The site on this target, a DUF3013 family protein from Loigolactobacillus, mixes many acidic side chains with patches of nonpolar surface. A binder has to cover those patches while accommodating carboxylates that are costly to pull out of water. All structures and binding outcomes here come from a model's predictions, and none has been measured in an assay.

Target sequence: MKITMLDYLATQVADYAGEGQLDLNWDKKEHVFEITLSLTAQNKAGQEVTDVAGKLSTQDKIDFQDQILIYDEKRLDPAAVAEDYLALLPFSGKTGLAQQTIDGLFAYLPEVMADGLSDLMAFLNEDTVTTFELKWQPRVFEQQVAAQGPIKATDYLAYPRY

Starting design, an 83-residue minibinder: MIEEDYERLLYLLRDNPELQEALRKVREIAEGGESSGHNREWMRYNQKILSYVKDDPELRELYDRVGDYFRRLRREARRFRIR

Here is the predicted structure of the unmutated complex.
């Protein structure tokens, strides 16, 4: 039995040992996966923070979430969801994703989350920092994928059948 | 300004009430300020409209202008701000 891109993504999410928390969701109907990136930080200064939903919060703990969309390029035009996600990663229908792409993603995510936590702490503690969001740098991601080596047809992990 | 483009797009979709409703929902979601709770609906509504307008350059350009405004609102909803 061949391992699928779902199996491999789930393993990588479960093995994640960096800052914050990752969660994987598979929408079978839409043929998408979402990776939710969650950070929590202490709001010791009692700052009034408008969250991603526009809701004002002064709680002692501040939770921030963002998402990465992994989508089927044969089903979804990414223009339909531009700006809704931290990043959009295409896969090739039933062929799925190369293992190196997933390896590169999970090599990069610890940096995204560590930098994100540092930026969130600066946002909460420094008067001159008035906004916060996670940062995704496509060139850094691409370098991480390239570092995994050349991609061959046999390296593709198929989209799951159900 | 965006209101004029939005109303013109609604008018040009007048023979397709389902697409008009999709556009109204897209606006409602964008102006509501919550991105994560509506991503699937946003995806479906925009894909429906995009599939219809993509081969008509005039409609596509209008959709892009209206859509760019709503997408900017969604982008801003993904960040924290201090009051």
């Amino acid at each position: 039995m061949k391992i699928t891109m779902l199996d491999y993504l789930a393993t990588q999410v479960a093995d994640y040992a960096g800052e914050g928390q990752l969660d994987l969701n598979w929408d079978k109907k839409e043929h998408v996966f979402e990776i939710t990136l969650s950070l929590t930080a202490q709001n010791k200064a009692g700052q009034e923070v408008t969250d991603v939903a526009g809701k004002l919060s002064t709680q002692d703990k501040i939770d921030f979430q963002d998402q990465i969309l992994i989508y089927d390029e044969k089903r979804l035009d990414p223009a339909a969801v531009a700006e809704d996600y931290l990043a959009l990663l295409p896969f090739s229908g039933k062929t799925g994703l190369a293992q190196q792409t997933i390896d590169g993603l999970f090599a990069y995510l610890p940096e995204v989350m560590a930098d994100g936590l540092s930026d969130l702490m600066a946002f909460l503690n420094e008067d001159t920092v008035t906004t916060f969001e996670l940062k995704w740098q496509p060139r850094v991601f691409e370098q991480q994928v390239a570092a995994q080596g050349p991609i061959k047809a046999t390296d593709y992990l198929a989209y799951p059948r159900y | 300004m965006i209101e004029e483009d939005y109303e013109r797009l609604l008018y040009l979709l007048r023979d397709n009430p389902e697409l008009q409703e999709a556009l109204r929902k897209v606006r409602e979601i964008a102006e509501g300020g919550e991105s994560s709770g509506h991503n699937r609906e946003w995806m479906r509504y925009n894909q429906k409209i995009l599939s219809y307008v993509k081969d008509d350059p005039e409609l596509r350009e209008l959709y892009d202008r209206v859509g760019d405004y709503f997408r900017r609102l969604r982008r801003e909803a993904r960040r924290f701000r201090i009051r």

The binder meets the target mainly through helix 3, helix 4 and its C-terminal tail. Each variant makes one change to the working design, the best so far, and is compared with it.

## Variant 1: A77P

For A77P, predicted binding to the target is much lower. The binder's Ala77, in helix 4, only grazes target Val52, and with proline the model cannot place the binder reliably. Proline lacks a backbone NH and may distort the helix just before the tail.

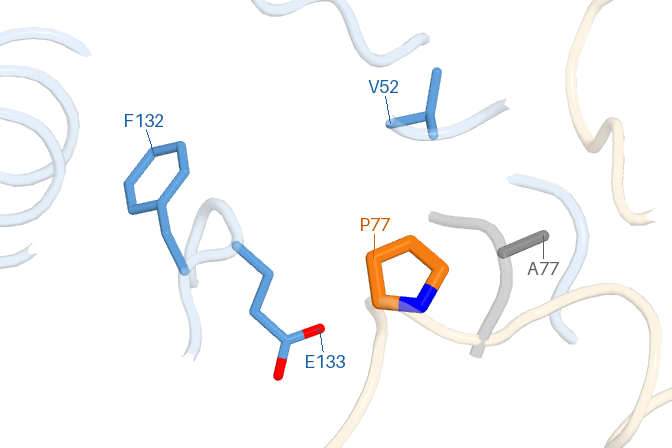
A77P laid onto the earlier design's pose near target Val52, Phe132 and Glu133, with the old side chain gray, the new one orange and target residues blue. Throughout, dashed lines are the polar contacts of just the one model drawn; a bond that most other predictions lack is treated as absent in the text.

## Variant 2: R78E

Put simply, R78E is predicted to make this binder stick much less tightly. In helix 4, the binder's Arg78 forms a salt bridge with target Asp66 and lies against target Asp84. Glutamate yields no dependable pose, plausibly because it replaces that attraction with a negative charge between two carboxylates.

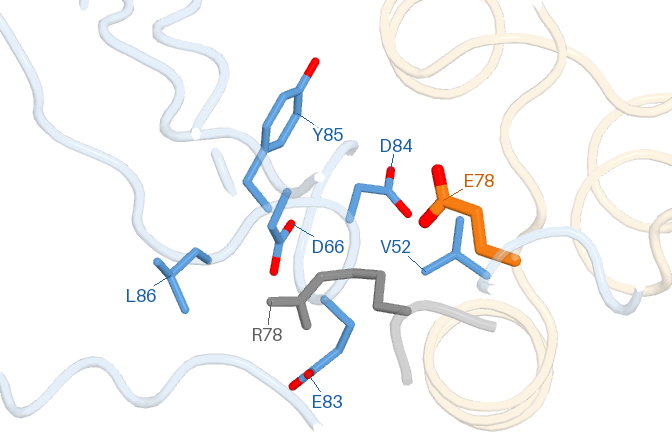
R78E laid onto the earlier design's pose, with target Asp66, Asp84 and Tyr85.

## Variant 3: R79E

Per the model, R79E probably lowers affinity for the target. The binder's Arg79, at the start of the tail, rests against target Glu133 and pairs with its charge. Reversing the charge likely turns attraction into repulsion, though the variant's pose is too uncertain to show it.

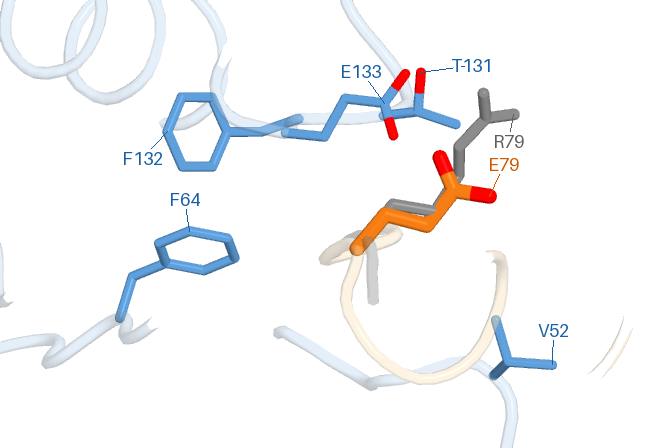
R79E with target Thr131, Phe132 and Glu133.

## Variant 4: M43Y

If M43Y is made, the binder is expected to bind far worse. Its Met43, in helix 3, nestles among target Leu69, Leu76 and Val81. With tyrosine, no convincing complex emerges. A broad, rigid ring may not fit where a flexible chain does.

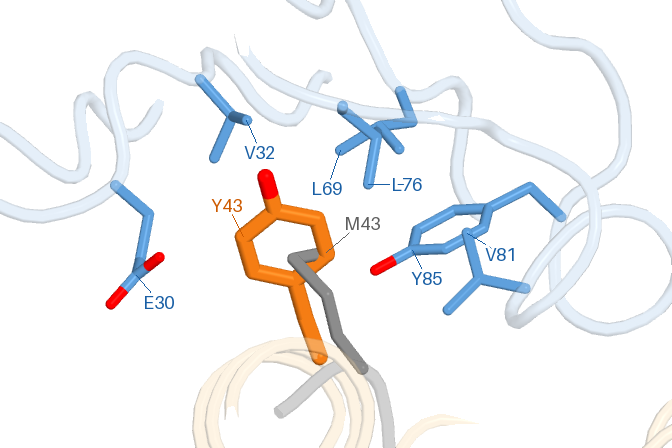
M43Y with target Leu69, Leu76, Val81 and Tyr85.

## Variant 5: M43R

For M43R, computed binding is higher. The binder's Arg43 keeps methionine's contacts with target Leu69, Leu76 and Val81, and adds salt bridges to target Asp27, Glu30 and Glu34 and a hydrogen bond to target Tyr85. Its flexible stem seems to serve the nonpolar patch while its charged tip reaches the acidic rim. Nearby, binder Arg44 gains a salt bridge to target Asp27, while binder Leu50 loses touch with target Asp77. This variant becomes the working design.

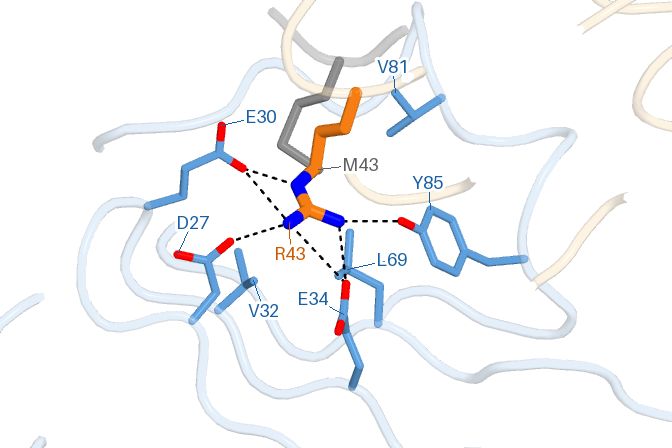
M43R with target Asp27, Glu30, Glu34, Leu69, Val81 and Tyr85.

## Variant 6: W42H

Put simply, the model has W42H making the binder stick much more tightly. Like tryptophan, histidine at this helix 3 position touches target Val81 and hydrogen-bonds to target Asp84, though it no longer presses against that aspartate. Binder Asn39 now meets target Asp84, binder Asn46 meets target Val81, and binder Leu50 returns to target Asp77. The smaller ring may let the helix settle more snugly. W42H joins M43R in the working design.

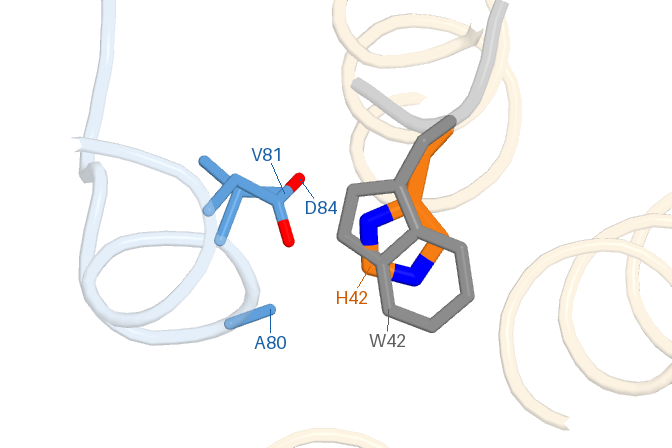
W42H with target Ala80, Val81 and Asp84.

## Variant 7: L50I

Per the model, L50I probably does not alter affinity. The binder's Leu50, in helix 3, leans on target Asp77, whereas isoleucine only brushes target Ala80. A nonpolar side chain against an aspartate may have little to contribute. The working design keeps leucine.

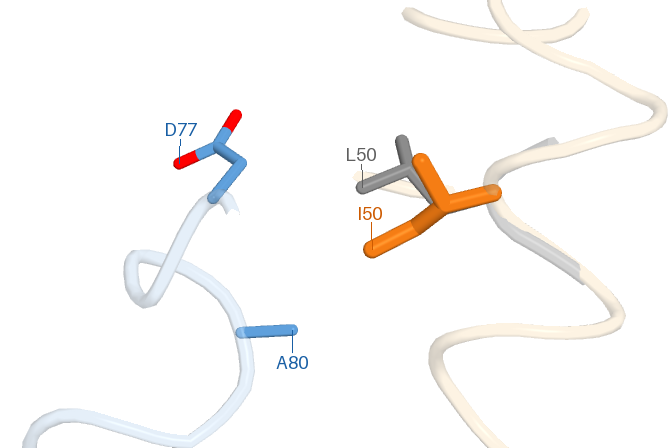
L50I with target Asp77 and Ala80.

## Variant 8: A77R

If A77R is made, the binder is predicted to bind worse. Where alanine only skims target Val52, arginine hydrogen-bonds to the backbone of target Val52 and Ala53 and lies against the latter. These added contacts do not explain the loss, though fitting a long, charged side chain here may cost more than they return.

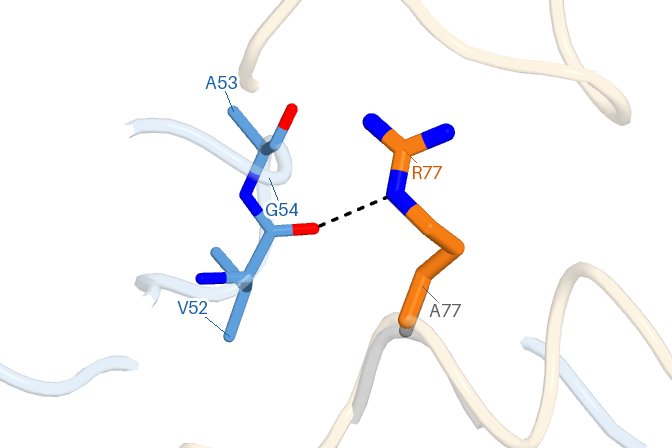
A77R with target Val52, Ala53 and Gly54.

## Variant 9: Q47D

For Q47D, modelled binding is steady. The binder's Gln47, in helix 3, touches target Leu76, while aspartate gives up that contact and sits near the like charge of target Glu30. The contacts do not explain why this is tolerated, and the working design retains glutamine.

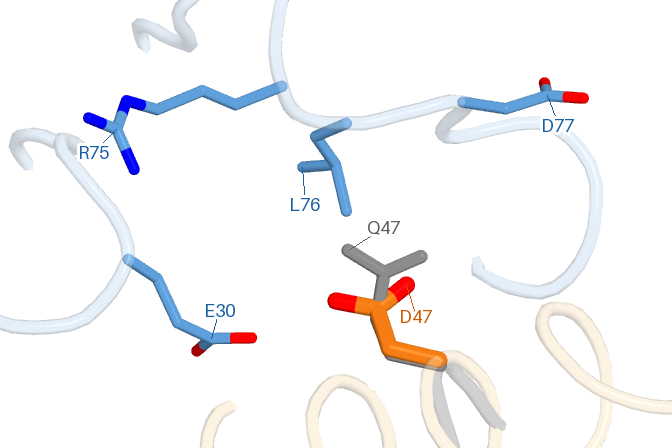
Q47D with target Glu30 and Leu76.

## Variant 10: A77V

Put simply, A77V is expected to make this binder stick less tightly. Valine turns alanine's glancing contact with target Val52 into a fuller one, but its branched side chain is less suited to a helix. With proline and arginine also faring worse, binder position 77 appears to favor a small residue that supports the helix.

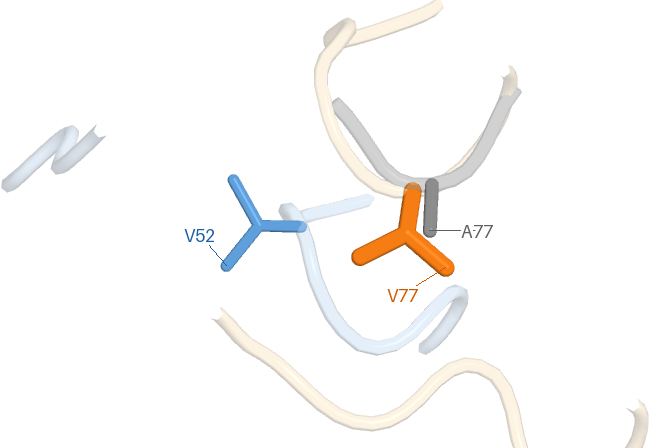
A77V with target Val52.

## Variant 11: R60N

Per the model, R60N probably leaves affinity where it is. The binder's Arg60, in helix 4, scarcely reaches target Asp77, and asparagine makes no lasting contact. Binder Arg83 also slips off target Leu56. Neither contact seems to matter much, and the change is not kept.

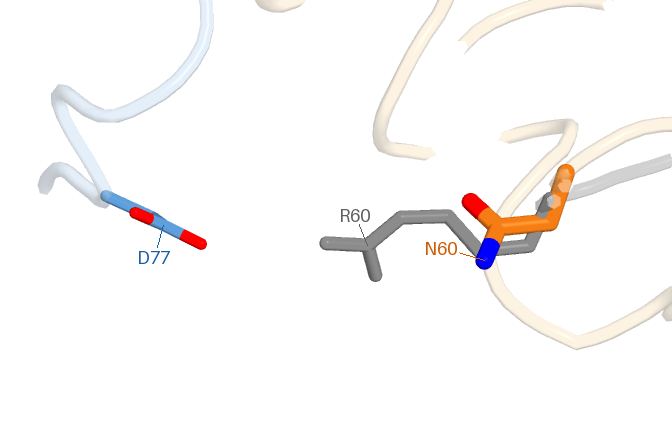
R60N with target Asp77.

## Variant 12: F80W

If F80W is made, the binder is predicted to bind about equally well. In the tail, its Phe80 sits among target Ile62, Asp63, Phe64, Leu120, Phe123 and Phe132. Tryptophan trades target Leu120 and Phe132 for Val49 but keeps the backbone hydrogen bond to Phe132. Binder Arg79 gains contact with target Thr131, and binder Arg81 a backbone hydrogen bond to target Thr50. The gains and losses seem to balance, and phenylalanine stays.

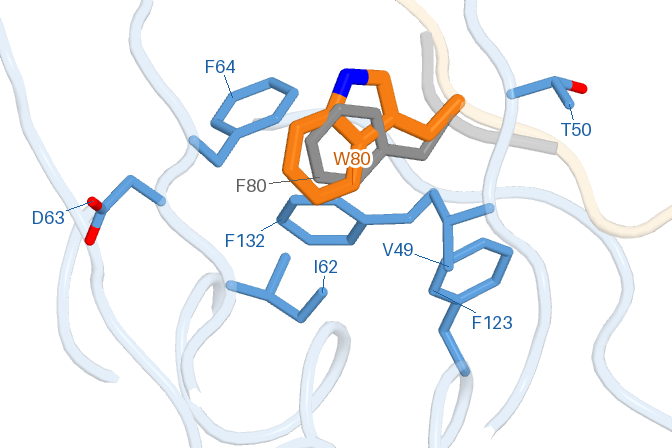
F80W with target Val49, Ile62, Phe64, Phe123 and Phe132.

## Variant 13: F80L

For F80L, predicted binding holds steady. Leucine loses target Ile62, Asp63 and Leu120, but touches target Val49, Phe64, Phe123 and Phe132 and preserves the backbone bond. Binder Arg83 leaves target Leu56 and pairs its backbone with target Glu48. This largely nonpolar pocket appears to accept several sizes of hydrophobic side chain, so the working design is unchanged.

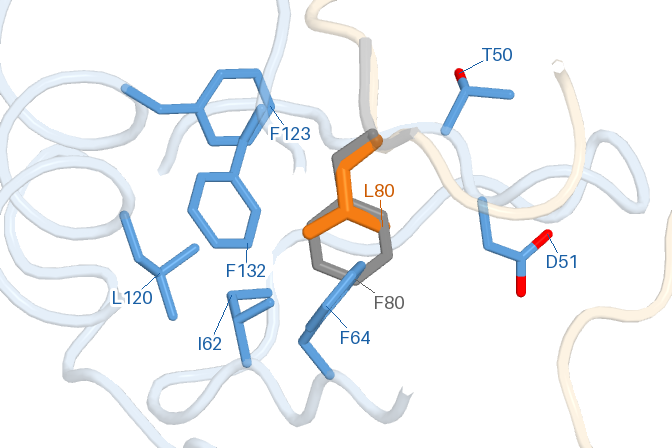
F80L with target Phe64, Leu120, Phe123 and Phe132.

## Variant 14: I82Y

Put simply, I82Y leaves the binder sticking much as before in the prediction. Its Ile82, in the tail, lies against target Gln47 and Phe123. Tyrosine loses both contacts yet retains the backbone hydrogen bond to target Thr130, suggesting that the main chain may matter more than the side chain here. Isoleucine remains in the working design.

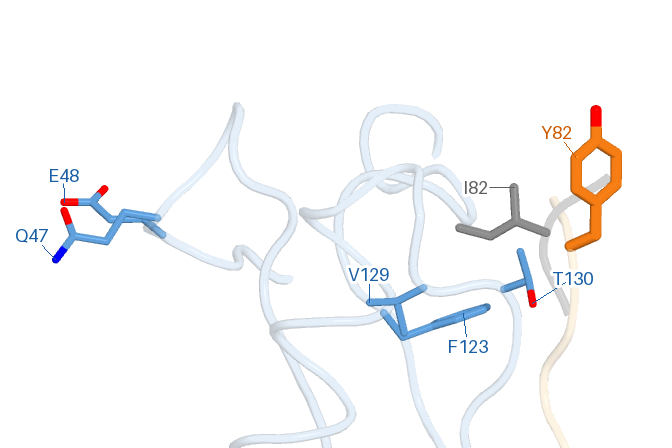
I82Y with target Gln47, Phe123 and Thr130.

## Variant 15: R78L

Per the model, R78L probably lowers affinity sharply. The binder's Arg78 pairs with target Asp66 and rests on target Asp84 and Tyr85, while leucine makes only faint contacts in the area. Binder Leu50 and Arg71 find new contacts, but binder Asn39 loses target Asp84 and binder Asn46 loses target Val81. Since both a neutral and an acidic replacement do so poorly, arginine's positive charge and reach are likely what this spot needs.

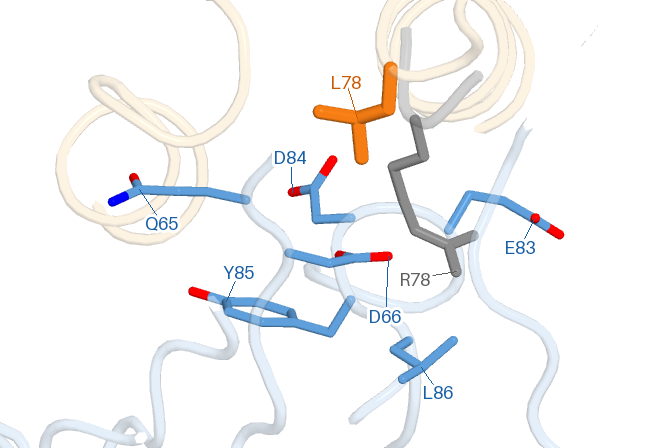
R78L with target Asp66, Asp84 and Tyr85.

## Variant 16: L50V

If L50V is made, the binder is expected to bind about as well. Valine gives up leucine's contact with target Asp77 and finds no stable substitute. As with isoleucine, the result suggests that binder position 50 carries little of the interface. The change is set aside.

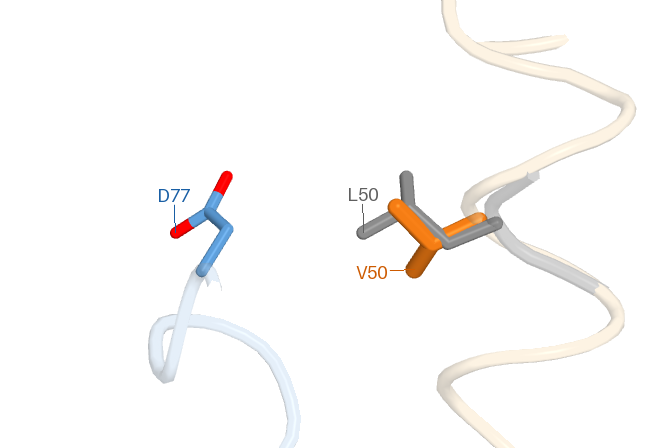
L50V with target Asp77.

## Variant 17: R74N

For R74N, computed binding is much lower. In helix 4, the binder's Arg74 lies along target Asp84 and forms a salt bridge with it. Asparagine still hydrogen-bonds to that aspartate, but the pose shifts. Binder Gln47 and Leu50 gain contacts, while binder Ser36 loses target Gln67 and binder Asn39 loses target Asp84. A short, neutral partner apparently cannot hold the binder in place as arginine does.

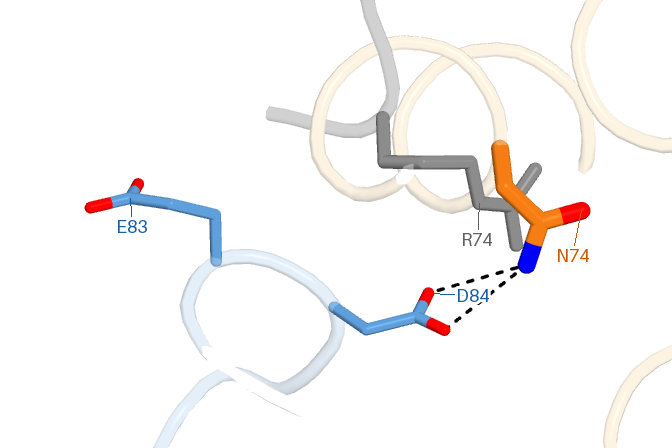
R74N with target Glu83 and Asp84.

## What the predictions favor

The best design overall is the starting sequence with M43R and W42H. It is predicted to bind far better than the start, with a confidently modelled interface.

Final design: MIEEDYERLLYLLRDNPELQEALRKVREIAEGGESSGHNREHRRYNQKILSYVKDDPELRELYDRVGDYFRRLRREARRFRIR

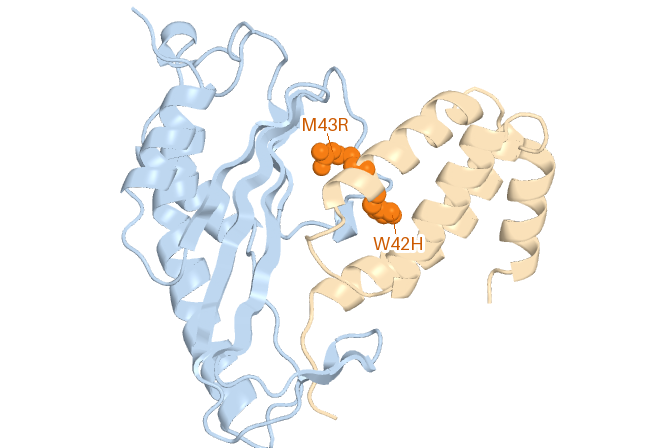
The final complex, with the target pale blue, the binder pale orange and the changed side chains, His42 and Arg43, as orange spheres.

The predictions favor long, positively charged side chains facing the target's carboxylates: binder Arg74 at target Asp84, binder Arg78 at target Asp66, and binder Arg79 at target Glu133. Binder position 43 does best with arginine, which spans the target's Leu69, Leu76 and Val81 patch and reaches its Asp27, Glu30 and Glu34. At binder position 42, the compact histidine is preferred to tryptophan as a hydrogen-bonding partner for target Asp84.

The tail pairs its backbone with the target and places binder residue 80 in a nonpolar pocket, where phenylalanine, tryptophan and leucine serve about equally. Binder positions 47, 50, 60 and 82 tolerate the changes tried. The model argues against giving up the arginines at binder positions 74, 78 and 79, placing a rigid tyrosine ring at 43, or replacing the small Ala77 with proline, valine or arginine, even when the replacement adds contacts.